Designing a nanobody against a bacterial acyltransferase domain protein

The target is a bacterial phospholipid/glycerol acyltransferase domain-containing protein, possibly just one domain of it: MDVLFFRKINMKKIIGKYLLKLLGWKLKIHGDPKVLDRCILVVAPHTHNDEYLLGNFAFWQLGKPLKIIIKDAHTKAWYGGIVKALGGIGIDRSQRNDLVNFVANEFKKEDFALVITPEGTRSFVEKWRKGFYHMAMTAKVPIVLAAGDFKTKTIYLGYHLPYEKYSTMSYEEILDDFRNYFIAHEIHPKVKENWNPNFQ

The starting binder is a nanobody: EVQLVESGGGLVQPGGSLRLSCTASGMDSKLNVMGWYRQAPGNQRELAATINREGRTLYADSVKGRFTISRDKNTVYLQMNSLKPEDTAVYYCHLTLVREYTPQYYYWGQGTQVTVSS

Co-folded model of the target and the binder:
Amino acid sequence: MDVLFFRKINMKKIIGKYLLKLLGWKLKIHGDPKVLDRCILVVAPHTHNDEYLLGNFAFWQLGKPLKIIIKDAHTKAWYGGIVKALGGIGIDRSQRNDLVNFVANEFKKEDFALVITPEGTRSFVEKWRKGFYHMAMTAKVPIVLAAGDFKTKTIYLGYHLPYEKYSTMSYEEILDDFRNYFIAHEIHPKVKENWNPNFQ
Amino acid sequence: EVQLVESGGGLVQPGGSLRLSCTASGMDSKLNVMGWYRQAPGNQRELAATINREGRTLYADSVKGRFTISRDKNTVYLQMNSLKPEDTAVYYCHLTLVREYTPQYYYWGQGTQVTVSS
């Protein structure tokens, strides 16, 4: 690994740290941050696009790869370079039809945190999508929560269920664990009316 | 050792009221959630209500407006009004000790029967 490669990594960490500091945001990392190297990263509440940008800045500061699955039209557009720089993985229609296996195969190739927003939208929903659970079960990676508290401007990272734990839990037990986390920490989303703390 | 002591429960007519209480002892965590889950025969255990240390509550949709959870330090109360036969279940006091890192610790009471029958 040459000196220019080390300098590019250090520049991203410095830029991420500076951007978060400039925006007044703090990171609070629970436990050993190594879990963030290879995981399904469940981002909730998801009520605004700011959460994705803040997440990227946080992972730049940590020096860890963060990726998100998006439609390949966005990676092929005139702004596609920015999307890829923010970790966008473009997928086509056939890949969307077998997304669980696609994700599992990507984890065989390299380590990263995959952003999943199980709400599926930034609007109020009653039910979360199960995709994160099936992806994690198939890839056998930890499920890690990432939450932004917009009242305190704090990004919480690292609370997780390892495969050995969640593989013995029902889906409802996993959701209940997460609901208890959110109520205990009093997470305040950017758009309060779009968050359902009693998600199913 | 964490212990949950439940009280309340019993038999009431539809439209009646009951008040459950639960006291937790042996806790040393500042971040916790207390509340009740319920389990009717043949069903899975489901949330009824929870409350954190600061008084923030969460209710199941089926009990909203009829149940009120409240808390005084390590004691939690569930006021159950306008009871329906569908509320018939064993009610379990629940404590989650929330950790900044994994895992969270879960504790359950022995359960108290609530029966709503004419």
């Amino acid at each position: 690994m040459d000196v220019l490669f080390f300098r590019k990594i250090n520049m991203k960490k410095i830029i991420g740290k500076y951007l978060l500091k400039l925006l007044g945001w703090k990171l609070k990392i629970h436990g050993d941050p190594k879990v963030l190297d290879r995981c399904i990263l469940v981002v909730a509440p998801h009520t605004h696009n700011d959460e994705y940008l803040l997440g990227n800045f946080a992972f730049w500061q940590l020096g860890k790869p963060l990726k998100i699955i998006i439609k390949d039209a966005h990676t092929k557009a005139w702004y596609g370079g920015i999307v890829k720089a923010l970790g966008g993985i473009g997928i086509d229609r056939s890949q969307r039809n077998d997304l669980v296996n696609f994700v599992a195969n990507e984890f065989k190739k390299e380590d990263f945190a995959l952003v999943i927003t199980p709400e599926g939208t930034r609007s109020f929903v009653e039910k979360w999508r199960k995709g994160f659970y099936h992806m994690a079960m198939t890839a056998k990676v930890p499920i890690v929560l990432a939450a932004g508290d917009f009242k305190t401007k704090t990004i919480y990272l690292g609370y997780h269920l390892p495969y050995e734990k969640y593989s013995t839990m029902s889906y409802e037990e996993i959701l209940d664990d997460f609901r208890n986390y959110f109520i205990a920490h009093e997470i305040h989303p950017k758009v309060k009316e779009n968050w359902n703390p009693n998600f199913q | 050792e964490v212990q949950l002591v439940e009280s309340g429960g019993g038999l009431v007519q539809p439209g009646g009221s009951l008040r459950l209480s639960c006291t937790a002892s042996g806790m040393d965590s500042k971040l916790n959630v207390m509340g009740w889950y319920r389990q009717a025969p043949g069903n899975q255990r489901e949330l009824a209500a929870t409350i954190n240390r600061e008084g923030r509550t969460l209710y199941a949709d089926s009990v909203k407006g009829r149940f009120t959870i409240s808390r005084d330090k390590n004691t939690v109360y569930l006021q159950m009004n306008s009871l329906k036969p569908e509320d018939t279940a064993v009610y379990y006091c629940h404590l989650t000790l929330v950790r900044e890192y994994t895992p969270q610790y879960y504790y359950w009471g022995q359960g108290t029967q609530v029966t709503v029958s004419s």

Numbering runs sequentially along each chain, without an antibody scheme. The site centres on a helical stretch of the target, where acidic D176 and D177 lead into N180, Y181, I183, A184 and H185. Around it lie the target's G158–L161 strand and loops bearing H30, G31, E186–H188, P197 and N198. The binder meets this surface with its three binding loops, CDR1 to CDR3, and framework residue Y37.

None of these binders has been made or assayed, so structures and outcomes alike are computed. Each design adds swaps to the incumbent, the best design so far.

1. Problem: What do L31I in CDR1 and Y106I in CDR3 do to the starting binder? Solution: They are predicted to be very harmful. L31 normally rests on target H185, and Y106 hydrogen-bonds to target D177. Isoleucine's side chain cannot make that bond, a possible cause, but the model finds no reliable placement for this design.

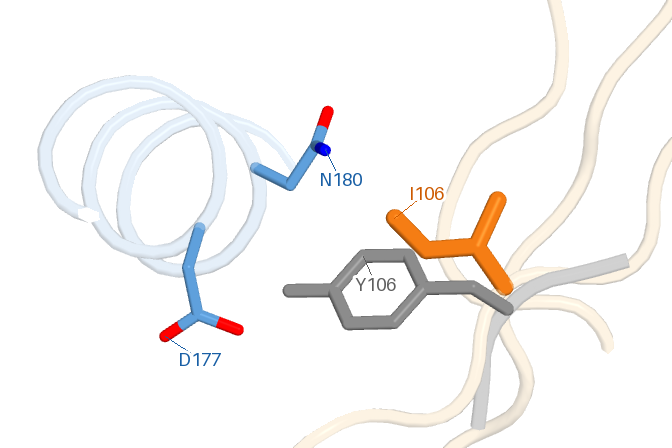
Y106I is laid onto the earlier pose near target D177 and N180, with the old side chain gray, the new one orange and target residues blue. Throughout, dashed lines are the polar contacts of just the one model drawn; the text goes by what most predictions agree on, which may be fewer bonds.

2. Problem: How does V33W in CDR1 fare with Q104R in CDR3? Solution: The design is far inferior by the score. In the incumbent, V33 lies against target I183 and A184, while Q104 hydrogen-bonds to target Y159 and D177. Both replacements are larger and may crowd the interface, though their contacts are uncertain.

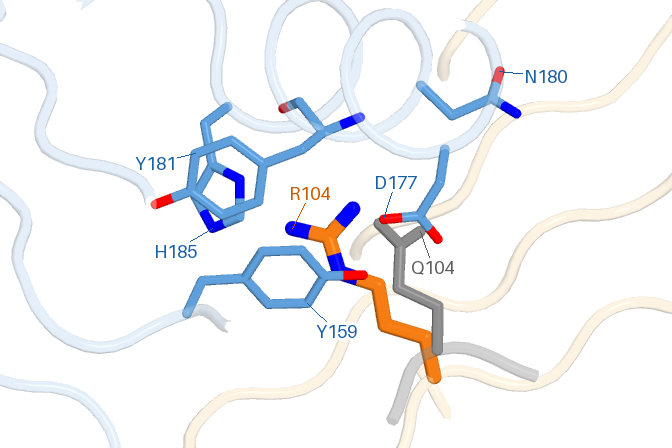
Q104R is overlaid on the earlier pose beside target Y159, D177 and Y181.

3. Problem: What if CDR3 takes H94E and E100H? Solution: The predicted effect is very harmful, and no dependable complex emerges. H94 only grazes target N180, but E100 forms a salt bridge with target K28 and touches target H30. Removing that charge, or adding one near the acidic helix, could be responsible.

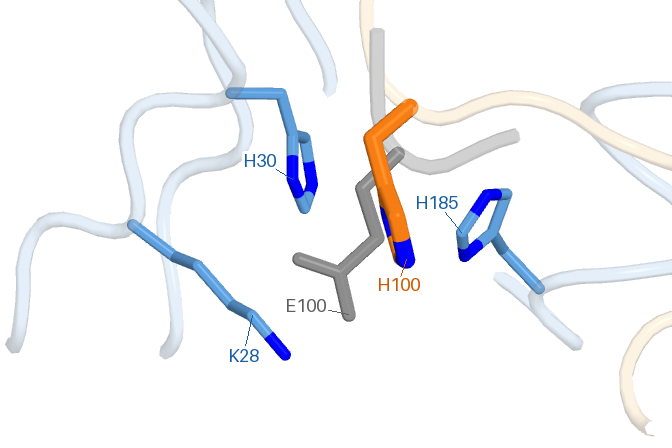
E100H is shown with target K28, H30 and H185.

4. Problem: What comes of T96F and Q104S in CDR3? Solution: This design is far superior by the score, and it becomes the incumbent. Position 96 trades a hydrogen bond to target N180 for a ring packed across target D177, N180 and Y181. The shorter S104 keeps hydrogen bonds to target Y159 and D177 and adds one from its backbone to target K165. Binder Y37 now bonds to target N180. Covering more of the helix while satisfying its polar groups plausibly helps, although neither swap can be credited alone.

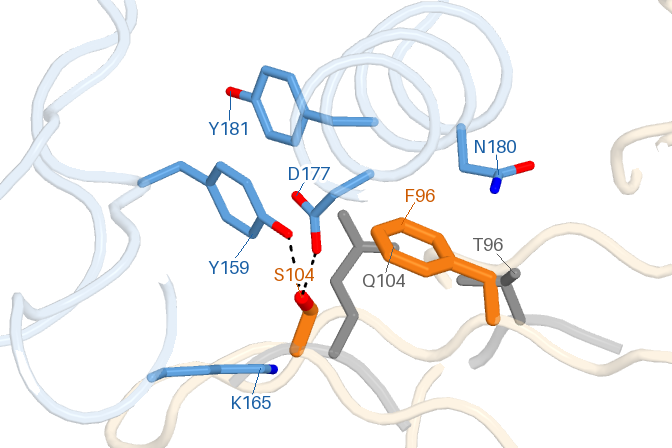
Q104S and T96F appear among target Y159, K165, D177, N180 and Y181.

5. Problem: Where do L58Y in CDR2 and S104L in CDR3 lead? Solution: The pair is predicted to be very harmful. The incumbent's L58 sits against target I183 and N198, and its S104 bonds to target Y159 and D177. Leucine lacks serine's hydroxyl, and tyrosine may fit poorly at 58, but the new arrangement is too uncertain to tell.

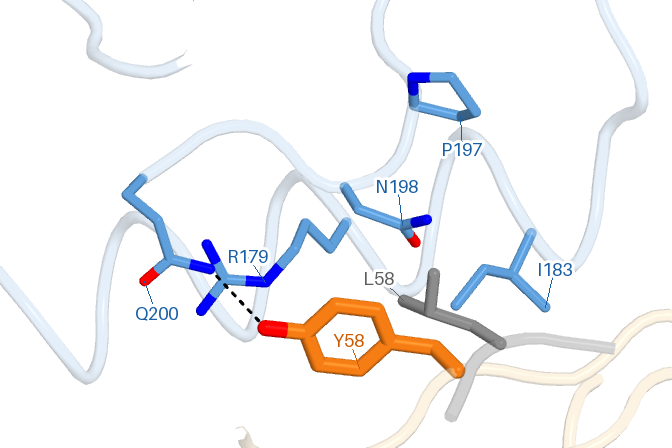
L58Y is drawn with target I183, P197 and N198.

6. Problem: What happens with E54R in CDR2 plus T102S and Y105R in CDR3? Solution: The swaps are predicted to be helpful, and all three carry forward. E54 puts a negative charge against target E186, whereas R54 makes a salt bridge with it. T102 has no lasting contact, whereas S102 hydrogen-bonds to the backbone and side chain of target H160. Neither residue at 105 engages the target steadily. Matching charges and the added grip on the strand are both plausible contributors.

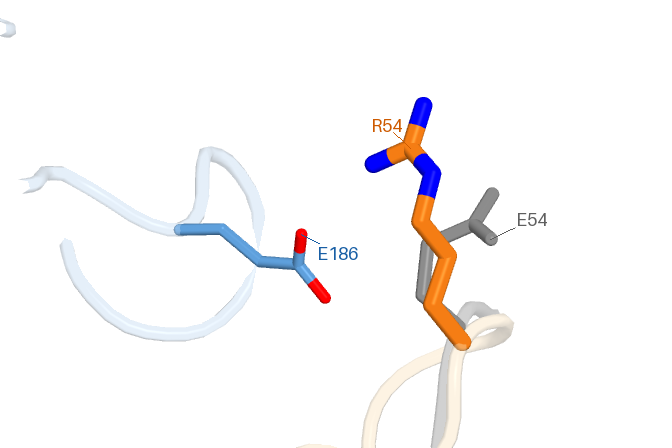
E54R is shown beside target E186.

7. Problem: How do R54W and F96H compare with the incumbent? Solution: By the score they are far inferior, and the binder cannot be placed reliably. Tryptophan cannot reproduce R54's salt bridge to target E186. Histidine keeps a ring at 96, but its polarity may suit the surface around target Y181 less well.

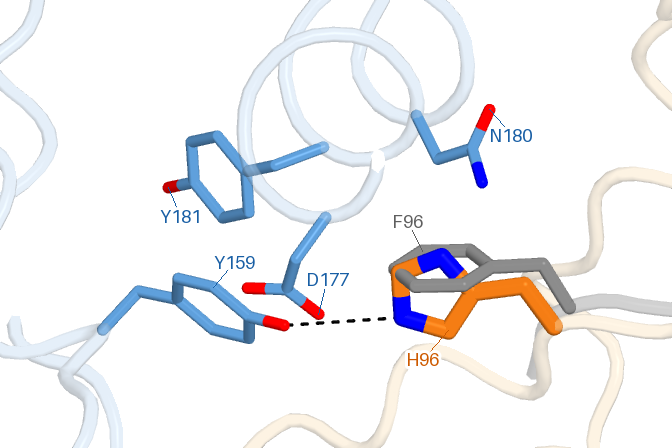
F96H appears with target Y159, D177, N180 and Y181.

8. Problem: What is the effect of F96A and V98I in CDR3? Solution: It is predicted to be harmful. A96 keeps contact with target N180 but loses target D177 and Y181. Position 98 shifts from target Y181 to N180 and A184, and binder Y37 loses its bond to target N180. The larger isoleucine apparently fails to make up for the missing ring.

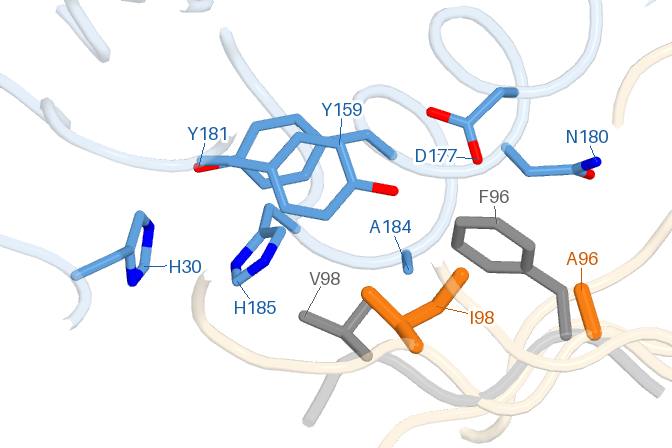
V98I and F96A are shown with target D177, N180, Y181 and A184.

9. Problem: What about V33L in CDR1 with L58Y in CDR2? Solution: The result is far inferior by the score. L33 adds target N180 to its contacts, but Y58 keeps only target I183 and N198, dropping R179 and P197. Binder E100 and S104 also lose hydrogen bonds to target H30 and Y159, respectively. The extra bulk may shift the whole binder.

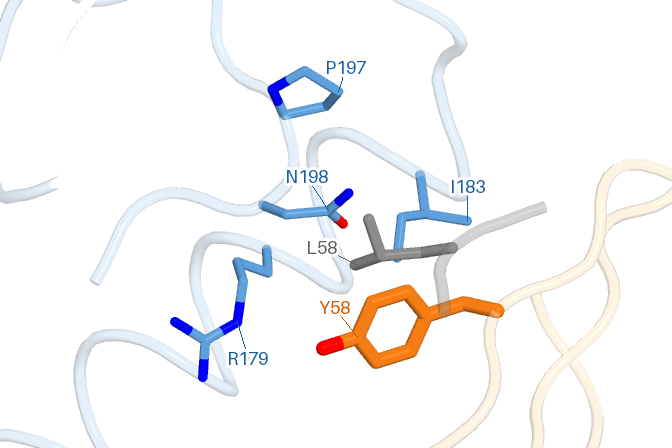
L58Y appears near target R179, I183, P197 and N198.

10. Problem: How do N52T in CDR2 and Y106H in CDR3 perform? Solution: The design is superior by the score and takes over as incumbent. T52 gives up a hydrogen bond to the backbone of target I183, yet still touches that residue and bonds to target E186. H106 preserves tyrosine's bond to target D177. Elsewhere, binder R56 gains contacts with target H188 and the E186 backbone, and F96 reaches target A184. The more compact side chains may let their neighbours settle closer.

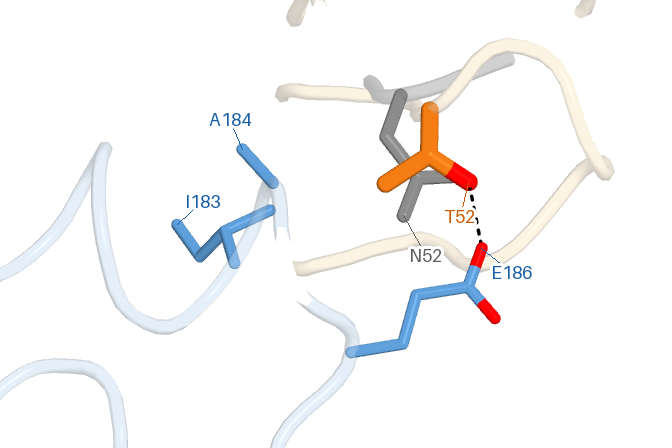
N52T is drawn with target I183, A184 and E186.

11. Problem: What follows from L58I in CDR2 and V98T in CDR3? Solution: Together they are predicted to be very harmful. I58 retains target I183 and P197 but loses N198, while position 98 only brushes the target before and after. Binder R56 loses its bonds to the backbone of target E186 and I187. Since leucine and isoleucine are isomers, shape may matter at 58, though added polarity at 98 could also contribute.

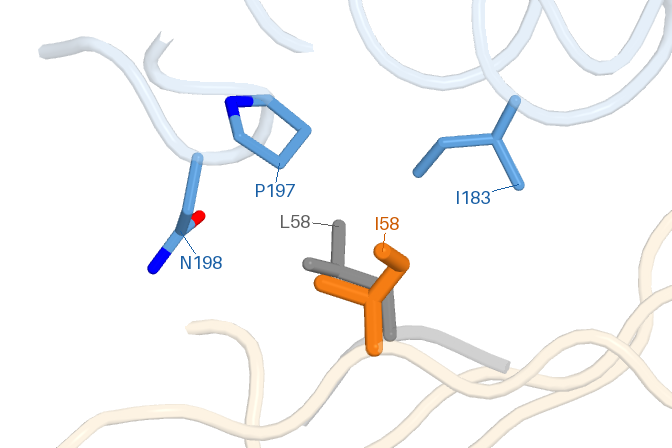
L58I is shown with target I183, P197 and N198.

12. Problem: What if CDR3 receives F96H, R99L and Y101H? Solution: The combination is far inferior by the score, with no trustworthy binding geometry. In the incumbent, F96 covers target N180, Y181 and A184, R99 bonds through its backbone to target H30, and Y101 skims target H30 and G31. As in design 7, histidine at 96 is a suspect, but it comes with other swaps.

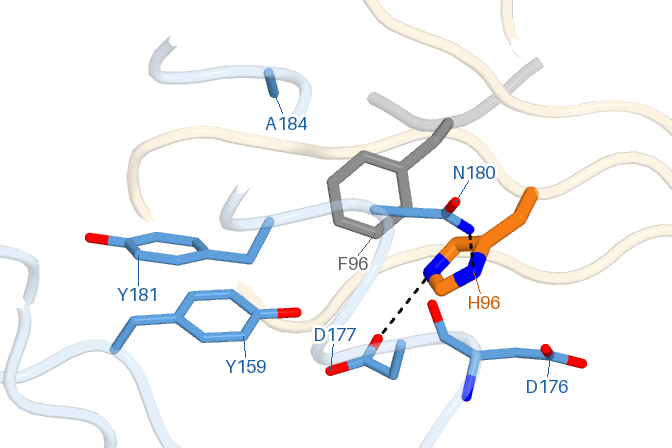
F96H is drawn among target D177, N180, Y181 and A184.

13. Problem: How does R56K in CDR2 work with Y101R in CDR3? Solution: The pairing is predicted to be harmful. R56 hydrogen-bonds to target H188 and the backbone of target E186 and I187, whereas K56 merely leans on E186. R101 loses tyrosine's faint contacts, and binder S102 loses its bonds to target H160. Any of these losses might contribute.

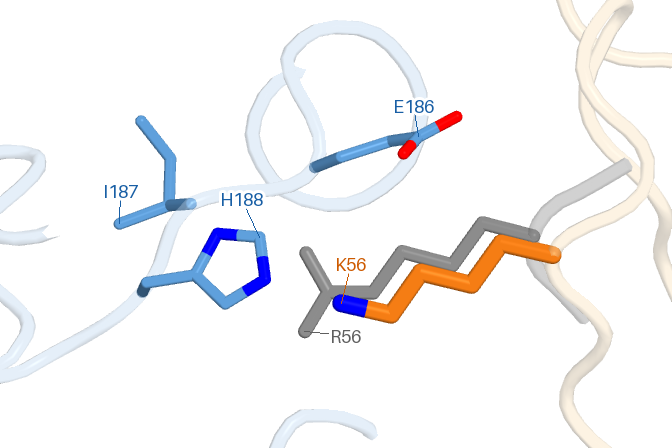
R56K appears beside target E186, I187 and H188.

14. Problem: What do R54K, R56A and F96N produce? Solution: The design is far inferior by the score, and its position on the target is unresolved. The incumbent's two arginines lie against target E186, and its F96 covers the helix. Lysine keeps the charge at 54, but the smaller residues at 56 and 96 may weaken two patches at once.

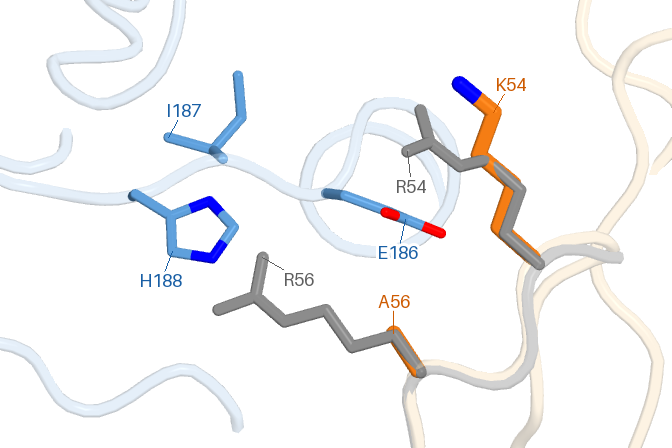
R56A and R54K are laid onto the earlier pose near target E186, I187 and H188.

15. Problem: How does the binder respond to E100D and S104W in CDR3? Solution: These swaps are predicted to be very harmful, leaving no credible model of the complex. E100 bonds to target H30 through its backbone, which aspartate could in principle also do. S104 nestles against target Y159 and hydrogen-bonds to it, so tryptophan's bulk seems the likelier difficulty.

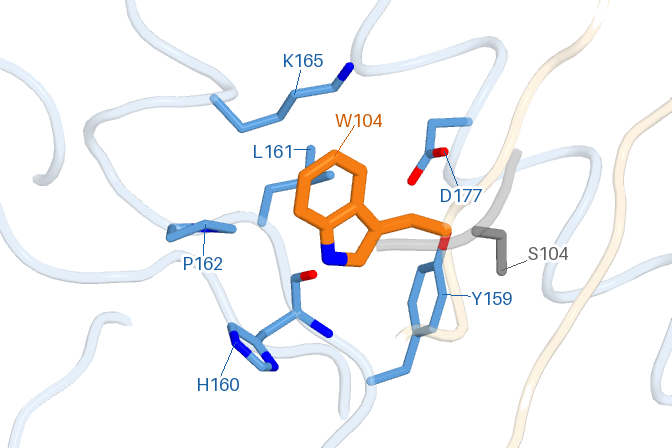
S104W is shown with target Y159, H160, K165 and D177.

16. Problem: What changes with R56Y in CDR2 and V98L in CDR3? Solution: They are predicted to be harmless but bring no gain, so the incumbent stays. Y56 replaces arginine's hydrogen bonds with packing on target I183 and E186. Where valine makes only glancing contact, L98 presses against target H30, Y159, Y181 and H185. New packing may offset the lost bonds.

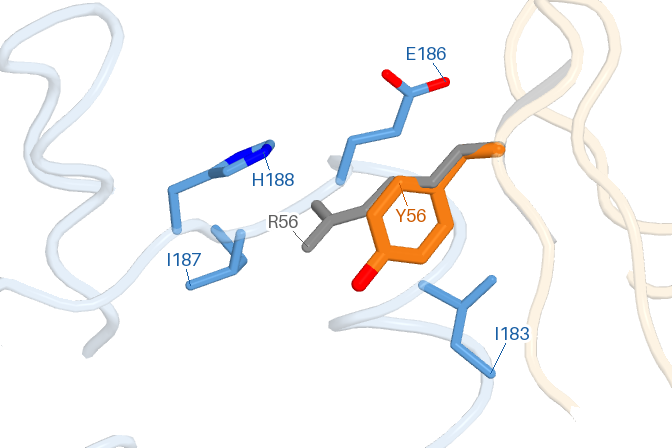
R56Y is drawn with target I183, E186, I187 and H188.

17. Problem: What results from L31V in CDR1 and Y101H in CDR3? Solution: The design is inferior by the score. V31 still contacts target A184 and H185, while H101 loses the light touch on target H30 and G31. Binder E100 loses its bond to target H30, and S102 its bond to the backbone of target H160. CDR3 may be less well seated, although design 16 tolerates the same loss at S102.

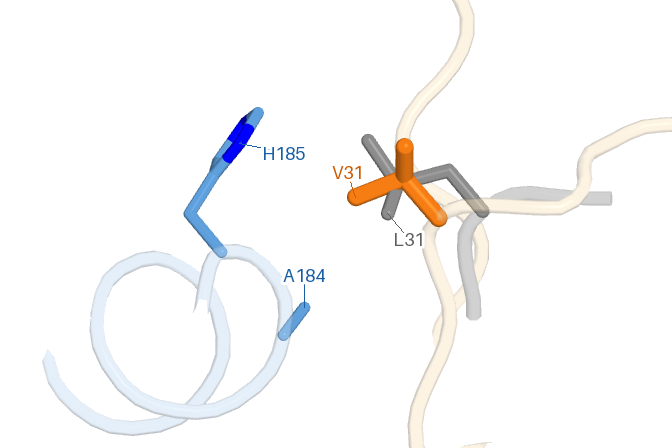
L31V appears next to target A184 and H185.

18. Problem: How do R56N in CDR2 and R99T in CDR3 fare? Solution: They are about level by the score, and the incumbent stands. N56 exchanges arginine's wider network for a hydrogen bond to target E186, and binder P103 gains contact with target L161. T99 keeps the bond to target H30, presumably because it comes from the backbone.

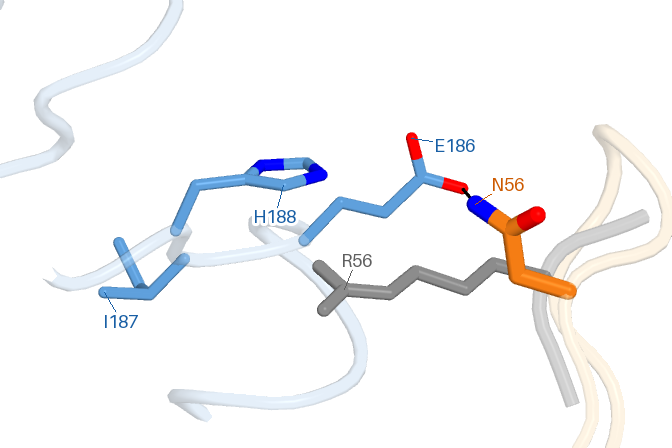
R56N is shown with target E186, I187 and H188.

The best overall is design 10, far superior to the start by the score and with a confidently predicted interface. It carries N52T, E54R, T96F, T102S, Q104S, Y105R and Y106H.

Its sequence is: EVQLVESGGGLVQPGGSLRLSCTASGMDSKLNVMGWYRQAPGNQRELAATITRRGRTLYADSVKGRFTISRDKNTVYLQMNSLKPEDTAVYYCHLFLVREYSPSRHYWGQGTQVTVSS

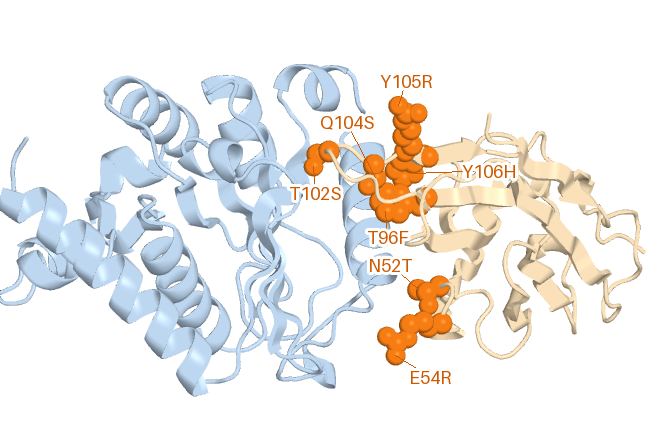
The whole final complex shows the target in pale blue and the binder in pale orange, with side chains that differ from the start as orange spheres.

What does this target want from a binder? Every design combines swaps, so preferences at single positions are inferences. The predictions favor hydrophobic cover along the helix: binder F96 over target N180, Y181 and A184, binder L31 and V33 around target A184, and binder L58 between target I183, P197 and N198.

Around that core they favor polar partners. Binder Y37 bonds to target D176 and N180, binder H106 to target D177, and small serines at 102 and 104 to target H160 and Y159. Near target E186 they favor a compact hydrogen-bonding T52 and a positive R54, although the final model shows R54 only packing there. Binder R56 bonds to the same loop, but designs with tyrosine or asparagine there do about as well.

The predictions argue against small or polar replacements for F96, bulky residues at 104, enlarging V33, and exchanging L58 for tyrosine or even isoleucine. Designs that replace L31 or Y101 also fall behind, for reasons the contacts leave unclear.